User: The target is the DUF2059 domain-containing protein from Larsenimonas rhizosphaerae.

Target sequence: MLKPSLCLAALLCFSPLSMADAPSEEASQAAYTLMEQTDMKGIFDQAMQDSLEQQLAVNPALVPYKDVMEQFFNDYVSFESIKPRLAALYASRFSADELNTLTDFYSTDTGKKAMELMPELMQEGAGIGQTQVMAHQDELQRMLLERKAELSASAQQ

Starting binder: NKFLSPKEKALAKFREGLSEAFSQVKERVEKAELDGDDKEELKEVLSGAEEFLFNFFKFFLKRV

Predicted starting complex, target first:
């Protein structure tokens, strides 16, 4: 089993990597379906609009170039313009079956809740970590100074 | 405590890639047939575009 798989991998390694980068059609279609199920376009468009409004408000140097920047991003960086490359990226890391499993998960009530809450929970979790560091900063300093002294003693000579 | 940094790691990696890409465009601007004031203006615009894309990714990560 492994030996035939290794021989197959060797044959694939003789192909140019640029020619071997294309994913299967099935995996690409599954990636498109996953992006639709999770409303990736809506999330992308809102983030783009929020960032544009913020940058124009704080950076007047951009104002005379607004139309050129918008045309460039619409042509090359908008969700529709990058969607085939995003799909290929998903398909390069997940099989069609795995992408369909993710789509099924995000179709459940729990999956939708995870989409909404996990980013916030991760930020709140980082906040807990920050609080713990602040509460114990004297101990952290003590531990670091002790280790530095040990390293300095070892380096003498 | 891996949950302390997953978005922070992604932001840092994205910033690194953006900085490299925009540095290449700024280098092309520096070599262009423009006066120095125009070169500095376009590099400032490119820095603004870089911050725009970074903040876009940051806002995007808040929602996924």
């Amino acid at each position: 089993m492994l030996k035939p798989s290794l021989c197959l991998a060797a044959l694939l390694c003789f192909s140019p990597l640029s020619m071997a980068d294309a994913p299967s059609e099935e995996a690409s279609q599954a990636a498109y379906t996953l992006m639709e199920q999770t409303d990736m376009k809506g999330i992308f468009d809102q983030a783009m609009q929020d960032s544009l409004e913020q940058q124009l408000a704080v950076n007047p140097a951009l104002v005379p170039y607004k139309d050129v920047m918008e045309q460039f991003f619409n042509d090359y960086v908008s969700f529709e313009s990058i969607k085939p490359r995003l799909a290929a990226l998903y398909a390069s890391r997940f099989s069609a079956d795995e992408l369909n499993t993710l789509t099924d998960f995000y179709s459940t009530d729990t999956g939708k809740k995870a989409m909404e809450l996990m980013p916030e929970l991760m930020q709140e979790g980082a906040g807990i970590g920050q609080t713990q560091v602040m509460a114990h900063q004297d101990e952290l300093q003590r531990m670091l100074l002790e280790r530095k002294a040990e390293l300095s003693a070892s380096a003498q000579q | 405590n891996k949950f302390l940094s997953p978005k922070e790691k992604a932001l840092a990696k994205f910033r690194e890639g953006l900085s490299e890409a925009f540095s290449q465009v700024k280098e092309r601007v520096e070599k262009a047939e423009l006066d120095g004031d125009d070169k500095e203006e376009l590099k400032e615009v490119l820095s603004g575009a870089e911050e725009f894309l970074f903040n876009f990714f940051k806002f995007f990560l808040k929602r996924v």

Expert: All structures and outcomes here are computed predictions, with no experimental test behind them.

User: What does F56->W do in the binder's second helix?

Expert: The starting design has no reliable placement on the target, so F56 has no assignable contacts. The mutant performs about the same in silico and is also unplaced. A larger aromatic ring does not settle the complex, and the start remains the running best.

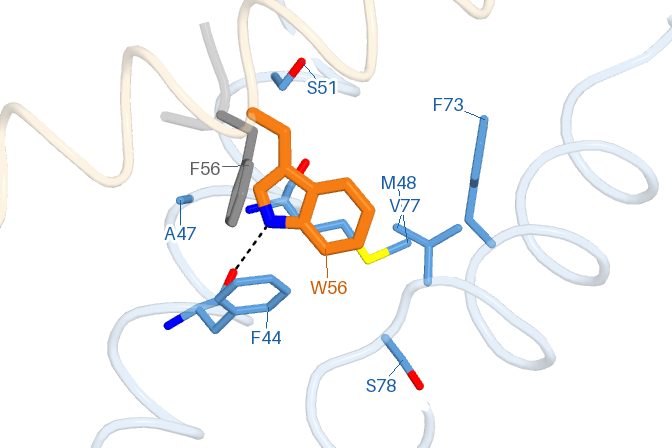
Binder mutation F56->W, with the old side chain gray, the new one orange and target residues, including F44, M48 and F73, blue. Each close-up shows one of several predicted models, with close polar atoms joined by dashes; the text follows the consensus of the predictions, so the two can differ.

User: What about L61->I, further along that helix?

Expert: Binder L61 has no known partners either. This mutant ties with the running best in silico and is not kept. I61 makes no consistent contact with the target, which may be why moving the side chain's branch point matters little.

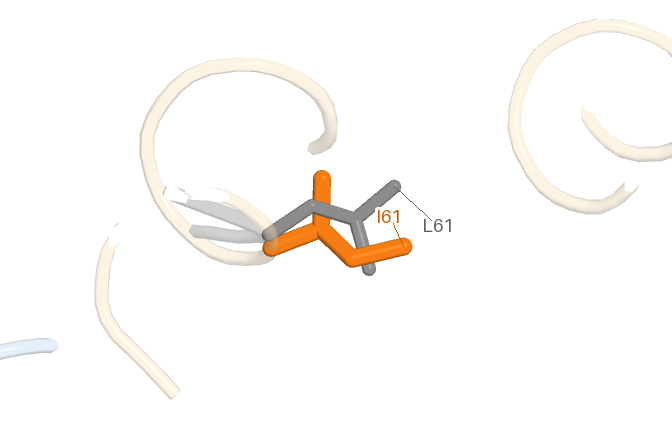
Binder mutation L61->I, with the old binder overlaid on the new pose and no target residue close enough to draw.

User: And E51->N, also in the second helix?

Expert: What binder E51 touches is uncertain at this stage. Trading its negative charge for a shorter, neutral amide leaves performance level in silico. The docking remains unresolved, so E51 stays.

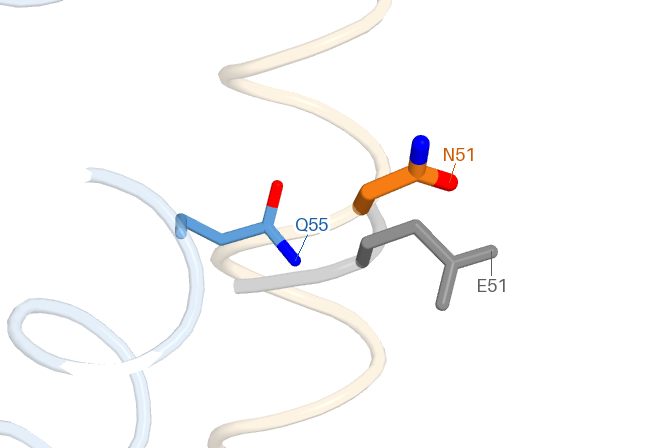
Binder mutation E51->N beside target Q55.

User: How does P6->L fare in the first helix?

Expert: Binder P6 has no established contacts, and the mutant matches the running best in silico. Leucine generally suits a helix better than proline, but it brings no dependable pose here and is set aside.

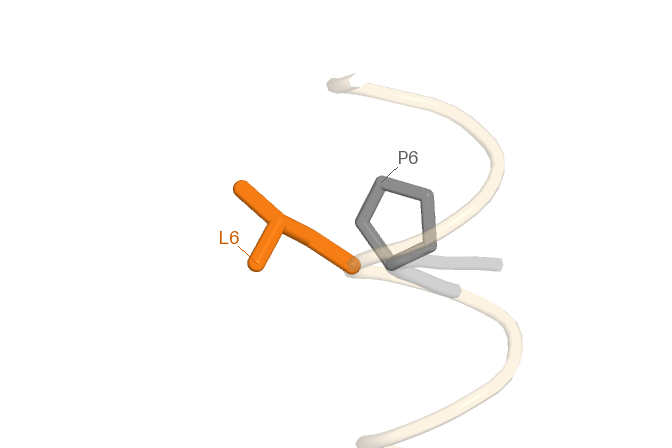
Binder mutation P6->L, with the old binder superimposed on the new pose and no target residue in range.

User: What happens with E51->M?

Expert: The partners of binder E51 are still undefined, and the result in silico is essentially unchanged. Methionine offers a flexible hydrophobic chain, yet the binder finds no clear position. The running best is still the start.

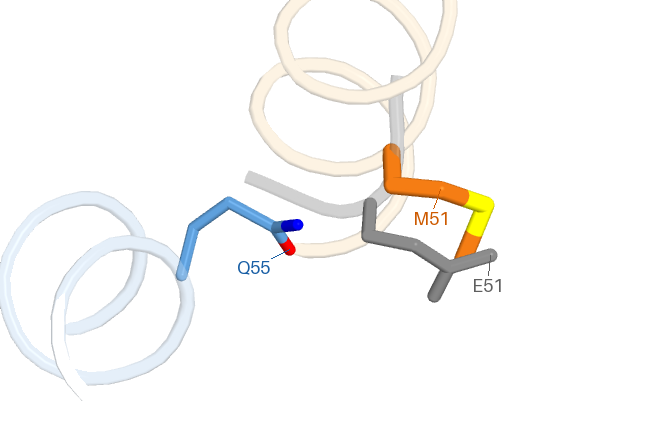
Binder mutation E51->M near target Q55.

User: What about F3->E, in the loop at the binder's N terminus?

Expert: No contacts can be assigned to F3. The mutant neither outperforms nor underperforms the running best in silico. Replacing an aromatic ring with an acid leaves the placement uncertain, and the mutation is dropped.

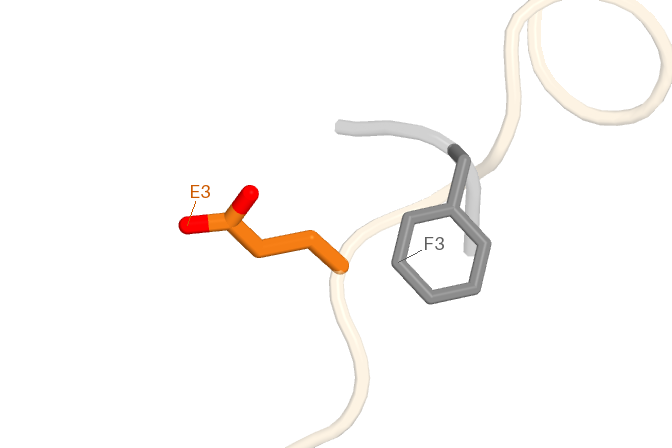
Binder mutation F3->E, with the old binder laid over the new pose and no target residue nearby.

User: And F3->Y at the same spot?

Expert: Binder F3 again starts without defined partners, and the comparison in silico is a draw. Y3 holds no lasting contact with the target, suggesting that this position contributes little, as the glutamate result also allows. F3 is retained.

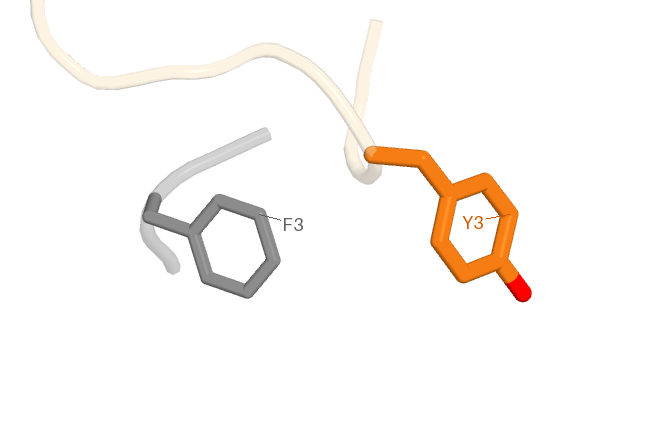
Binder mutation F3->Y, with the old binder aligned to the new pose and no target residue near enough to show.

User: What does F59->Y do in the second helix?

Expert: Binder F59 has no trustworthy contacts to compare. Adding a hydroxyl to its ring makes no real difference in silico, and the complex is still poorly defined. The running best stays as it is.

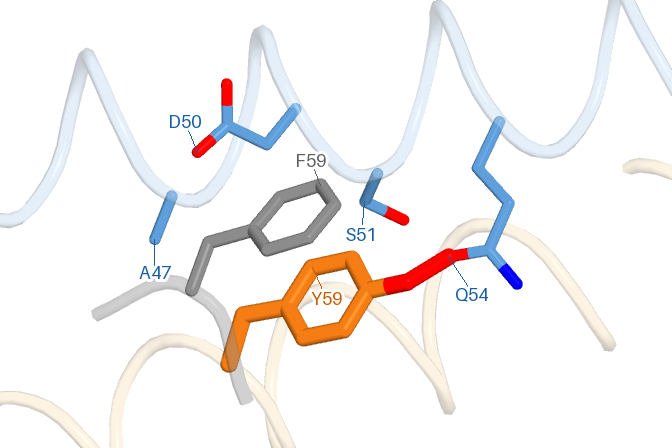
Binder mutation F59->Y with target A47, D50, S51 and Q54.

User: And F59->L?

Expert: Binder F59 is still without assignable partners. This mutant outperforms the running best by a wide margin in silico and takes its place. L59 rests against A47, D50 and S51 on a target helix. Since neither phenylalanine nor tyrosine gives a clear pose, a plausible reading is that an aromatic ring is too bulky here, while leucine lets the helices approach and still buries hydrophobic surface.

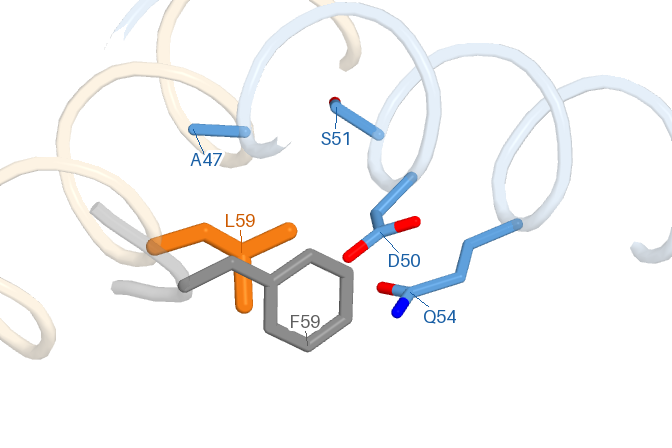
Binder mutation F59->L with target A47, D50, S51 and Q54.

User: With L59 in place, what does R28->A do in the first helix?

Expert: Binder R28 has no persistent contact with the target. The mutant underperforms badly in silico, so R28 stays. With alanine, the binder no longer has a reliable pose. Interface contacts do not explain this, though the arginine might support the binder's own fold or charge balance.

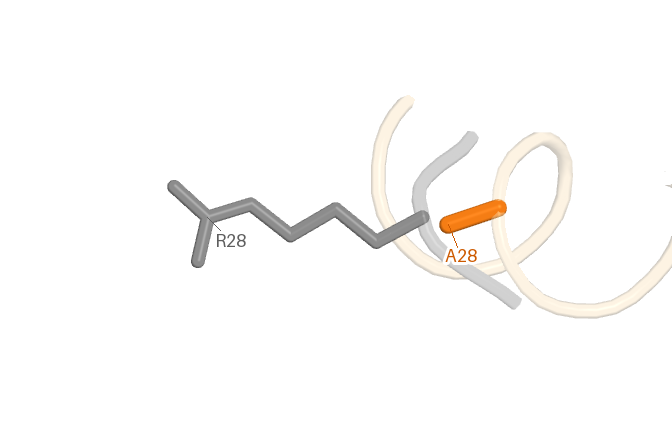
Binder mutation R28->A, with no target residue close enough to draw.

User: How about A49->T in the second helix?

Expert: Binder A49 grazes target L62, M69 and F73. The mutant outperforms in silico and becomes the running best, carrying both T49 and L59. T49 itself only brushes target L62 and M69, but its neighbours shift: binder F52 gains packing against target M69, and binder F56 gains target F73 as binder L53 loses it. The larger, branched threonine may help indirectly, by seating those phenylalanines better on the hydrophobic surface.

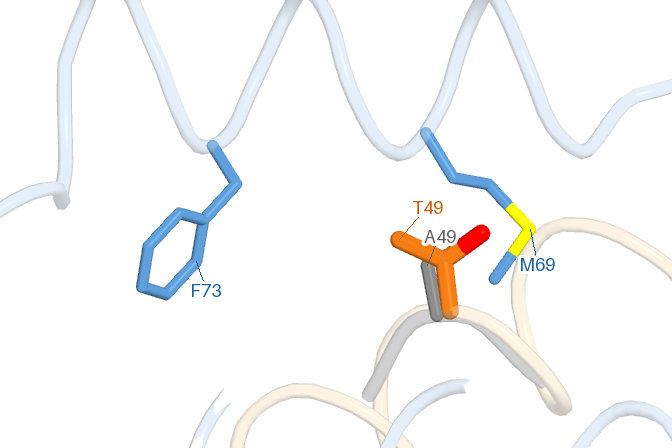
Binder mutation A49->T near target M69 and F73.

User: What about V64->W, in the loop at the binder's C terminus?

Expert: V64 lies against target I43. In silico, the mutant is on a par with the running best and is not adopted. W64 reaches target T38 and M40 as well as I43, and binder L53 regains target F73, but binder R63 loses its packing with target I43. These changes may cancel out; a broader footprint is not automatically a better one.

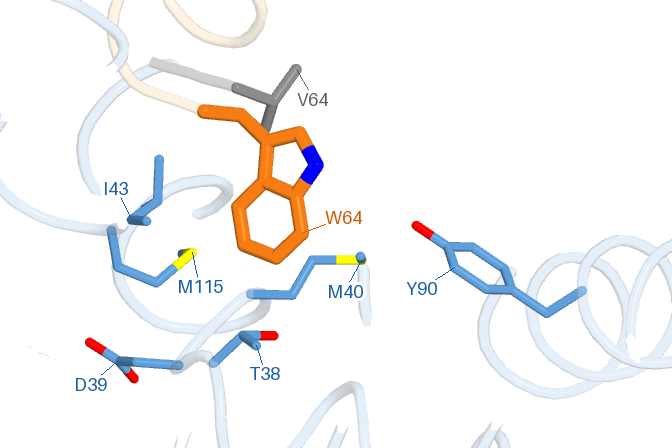
Binder mutation V64->W with target residues including T38, M40 and I43.

User: What comes of S19->E in the first helix?

Expert: Binder S19 does not regularly touch the target. Performance holds steady in silico, and serine stays. E19 finds no regular partner either, so the added charge probably lies outside the interface. Binder L42 loses its packing against target Y65, at no evident cost.

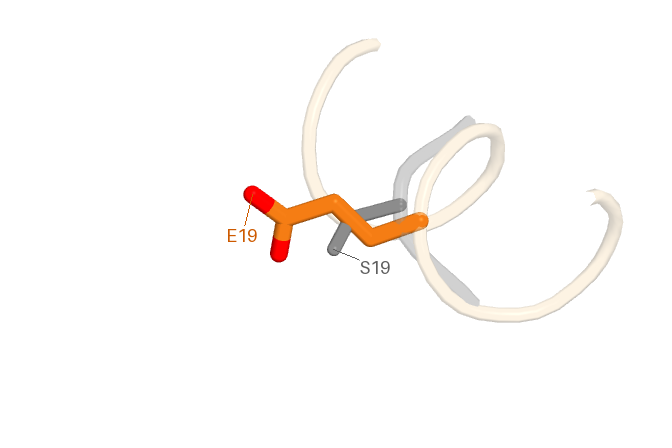
Binder mutation S19->E, with no target residue in range.

User: And N55->D in the second helix?

Expert: Binder N55 hydrogen-bonds to target S51 and Q54 and also sits against that serine. The mutant underperforms in silico, so N55 is kept. D55 bonds to target Q55 instead, while binder E41 loses packing with target Y65, and binder R63 and V64 lose it with target I43. An asparagine side chain can both donate and accept hydrogen bonds, whereas aspartate normally only accepts. Losing the donor, or adding charge near target D50, may shift the helix enough to loosen both ends of the interface.

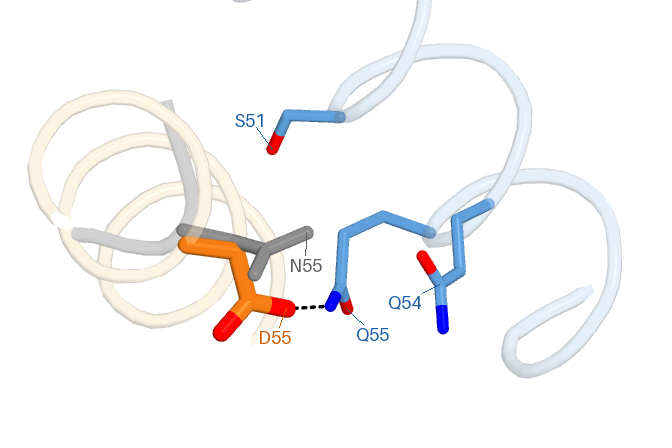
Binder mutation N55->D with target S51, Q54 and Q55.

User: What does the charge reversal E51->K do?

Expert: In the running best, binder E51 makes only glancing contact with target S51 and Q55. The mutant comes out even in silico and is not carried forward. K51 just skims target Q55. The position seems peripheral, which fits the unchanged results with asparagine and methionine, although those come from a binder without a settled pose.

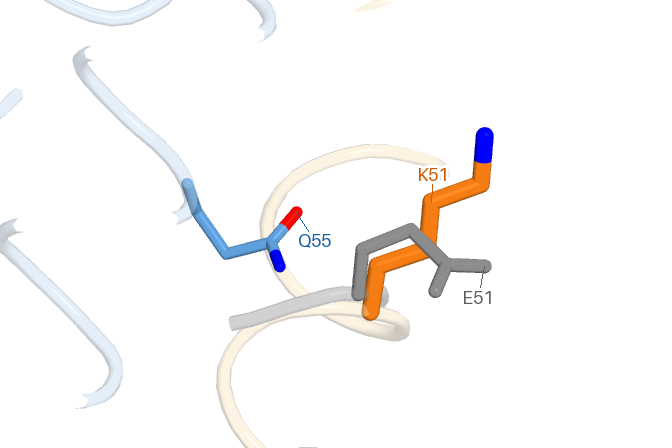
Binder mutation E51->K beside target Q55.

User: How does E41->Y fare, earlier in the second helix?

Expert: Binder E41 lies against Y65, in a target loop, and hydrogen-bonds to it. The mutant heavily underperforms the running best in silico and is discarded. Its placement is too uncertain to give Y41 any contacts. Glutamate's carboxylate is a good partner for a tyrosine hydroxyl, and a bulky, neutral ring probably cannot reproduce that pairing.

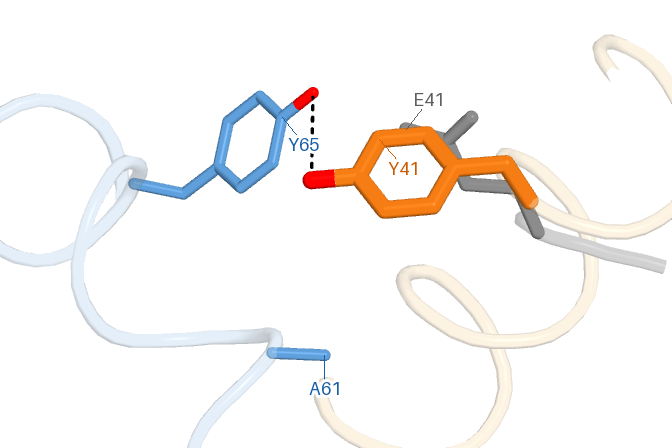
Binder mutation E41->Y with target A61 and Y65.

User: What about F56->L?

Expert: Binder F56 now nestles among target F44, A47, M48 and F73, with a backbone hydrogen bond to target S51. In silico, the mutant underperforms by a large margin, and F56 stays. L56 keeps that bond and the packing with target F44 and M48, but loses A47 and F73; binder R63 also stops packing against target I43. Leucine is probably too small to span this patch. The larger tryptophan brings no gain in the unplaced starting design, so there is no evidence that exceeding phenylalanine's size helps.

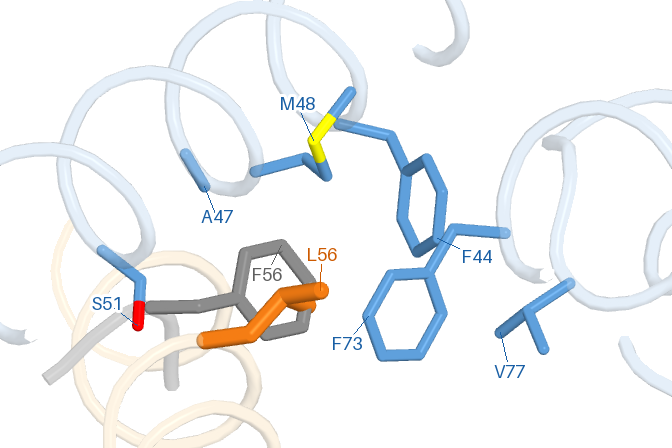
Binder mutation F56->L with target residues including F44, A47, M48 and F73.

User: Which design is best overall?

Expert: It is the start with F59->L and A49->T, which far outperforms the original in silico and has a confidently predicted interface.

Its sequence is: NKFLSPKEKALAKFREGLSEAFSQVKERVEKAELDGDDKEELKEVLSGTEEFLFNFFKLFLKRV

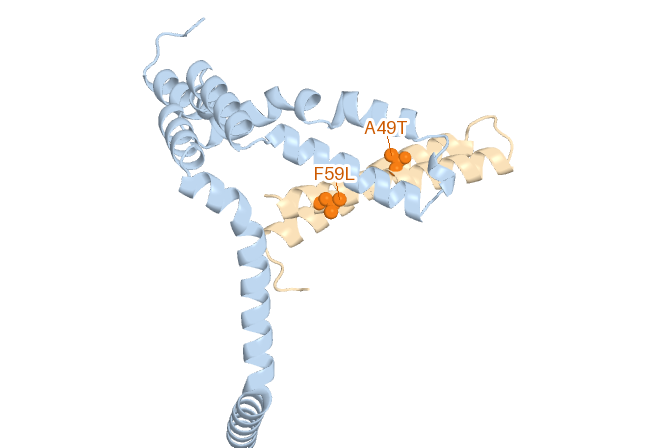
The whole final complex, with the target pale blue, the binder pale orange and the side chains changed by A49->T and F59->L as orange spheres.

User: What does this target want from a binder?

Expert: The predictions favor one helix presenting a hydrophobic face with an aromatic centre. Binder F52 covers target M48, S51, L52, Q55, M69 and F73, binder F56 meets target F44, A47, M48 and F73, and binder F60 meets target M40, I43 and F44. Beside these rings, the models prefer leucine at binder position 59 and threonine over alanine at 49. Aliphatic side chains extend the face, with binder L42 on target Y65, binder V45 on target L62 and Y65, and binder V64 on target I43.

Around that core, the predictions favor matched polar groups: glutamate at binder position 41 for target Y65, and a neutral amide at binder position 55 for target S51 and Q54. Binder R63 adds a modelled salt bridge to target D50, though its role, like those of binder F52 and F60, is inferred from contacts alone.

In the binder, they argue against phenylalanine or tyrosine at 59, leucine at 56, aspartate at 55 and tyrosine at 41. They also disfavor alanine in place of R28, so a residue without a steady target contact is not necessarily free to change.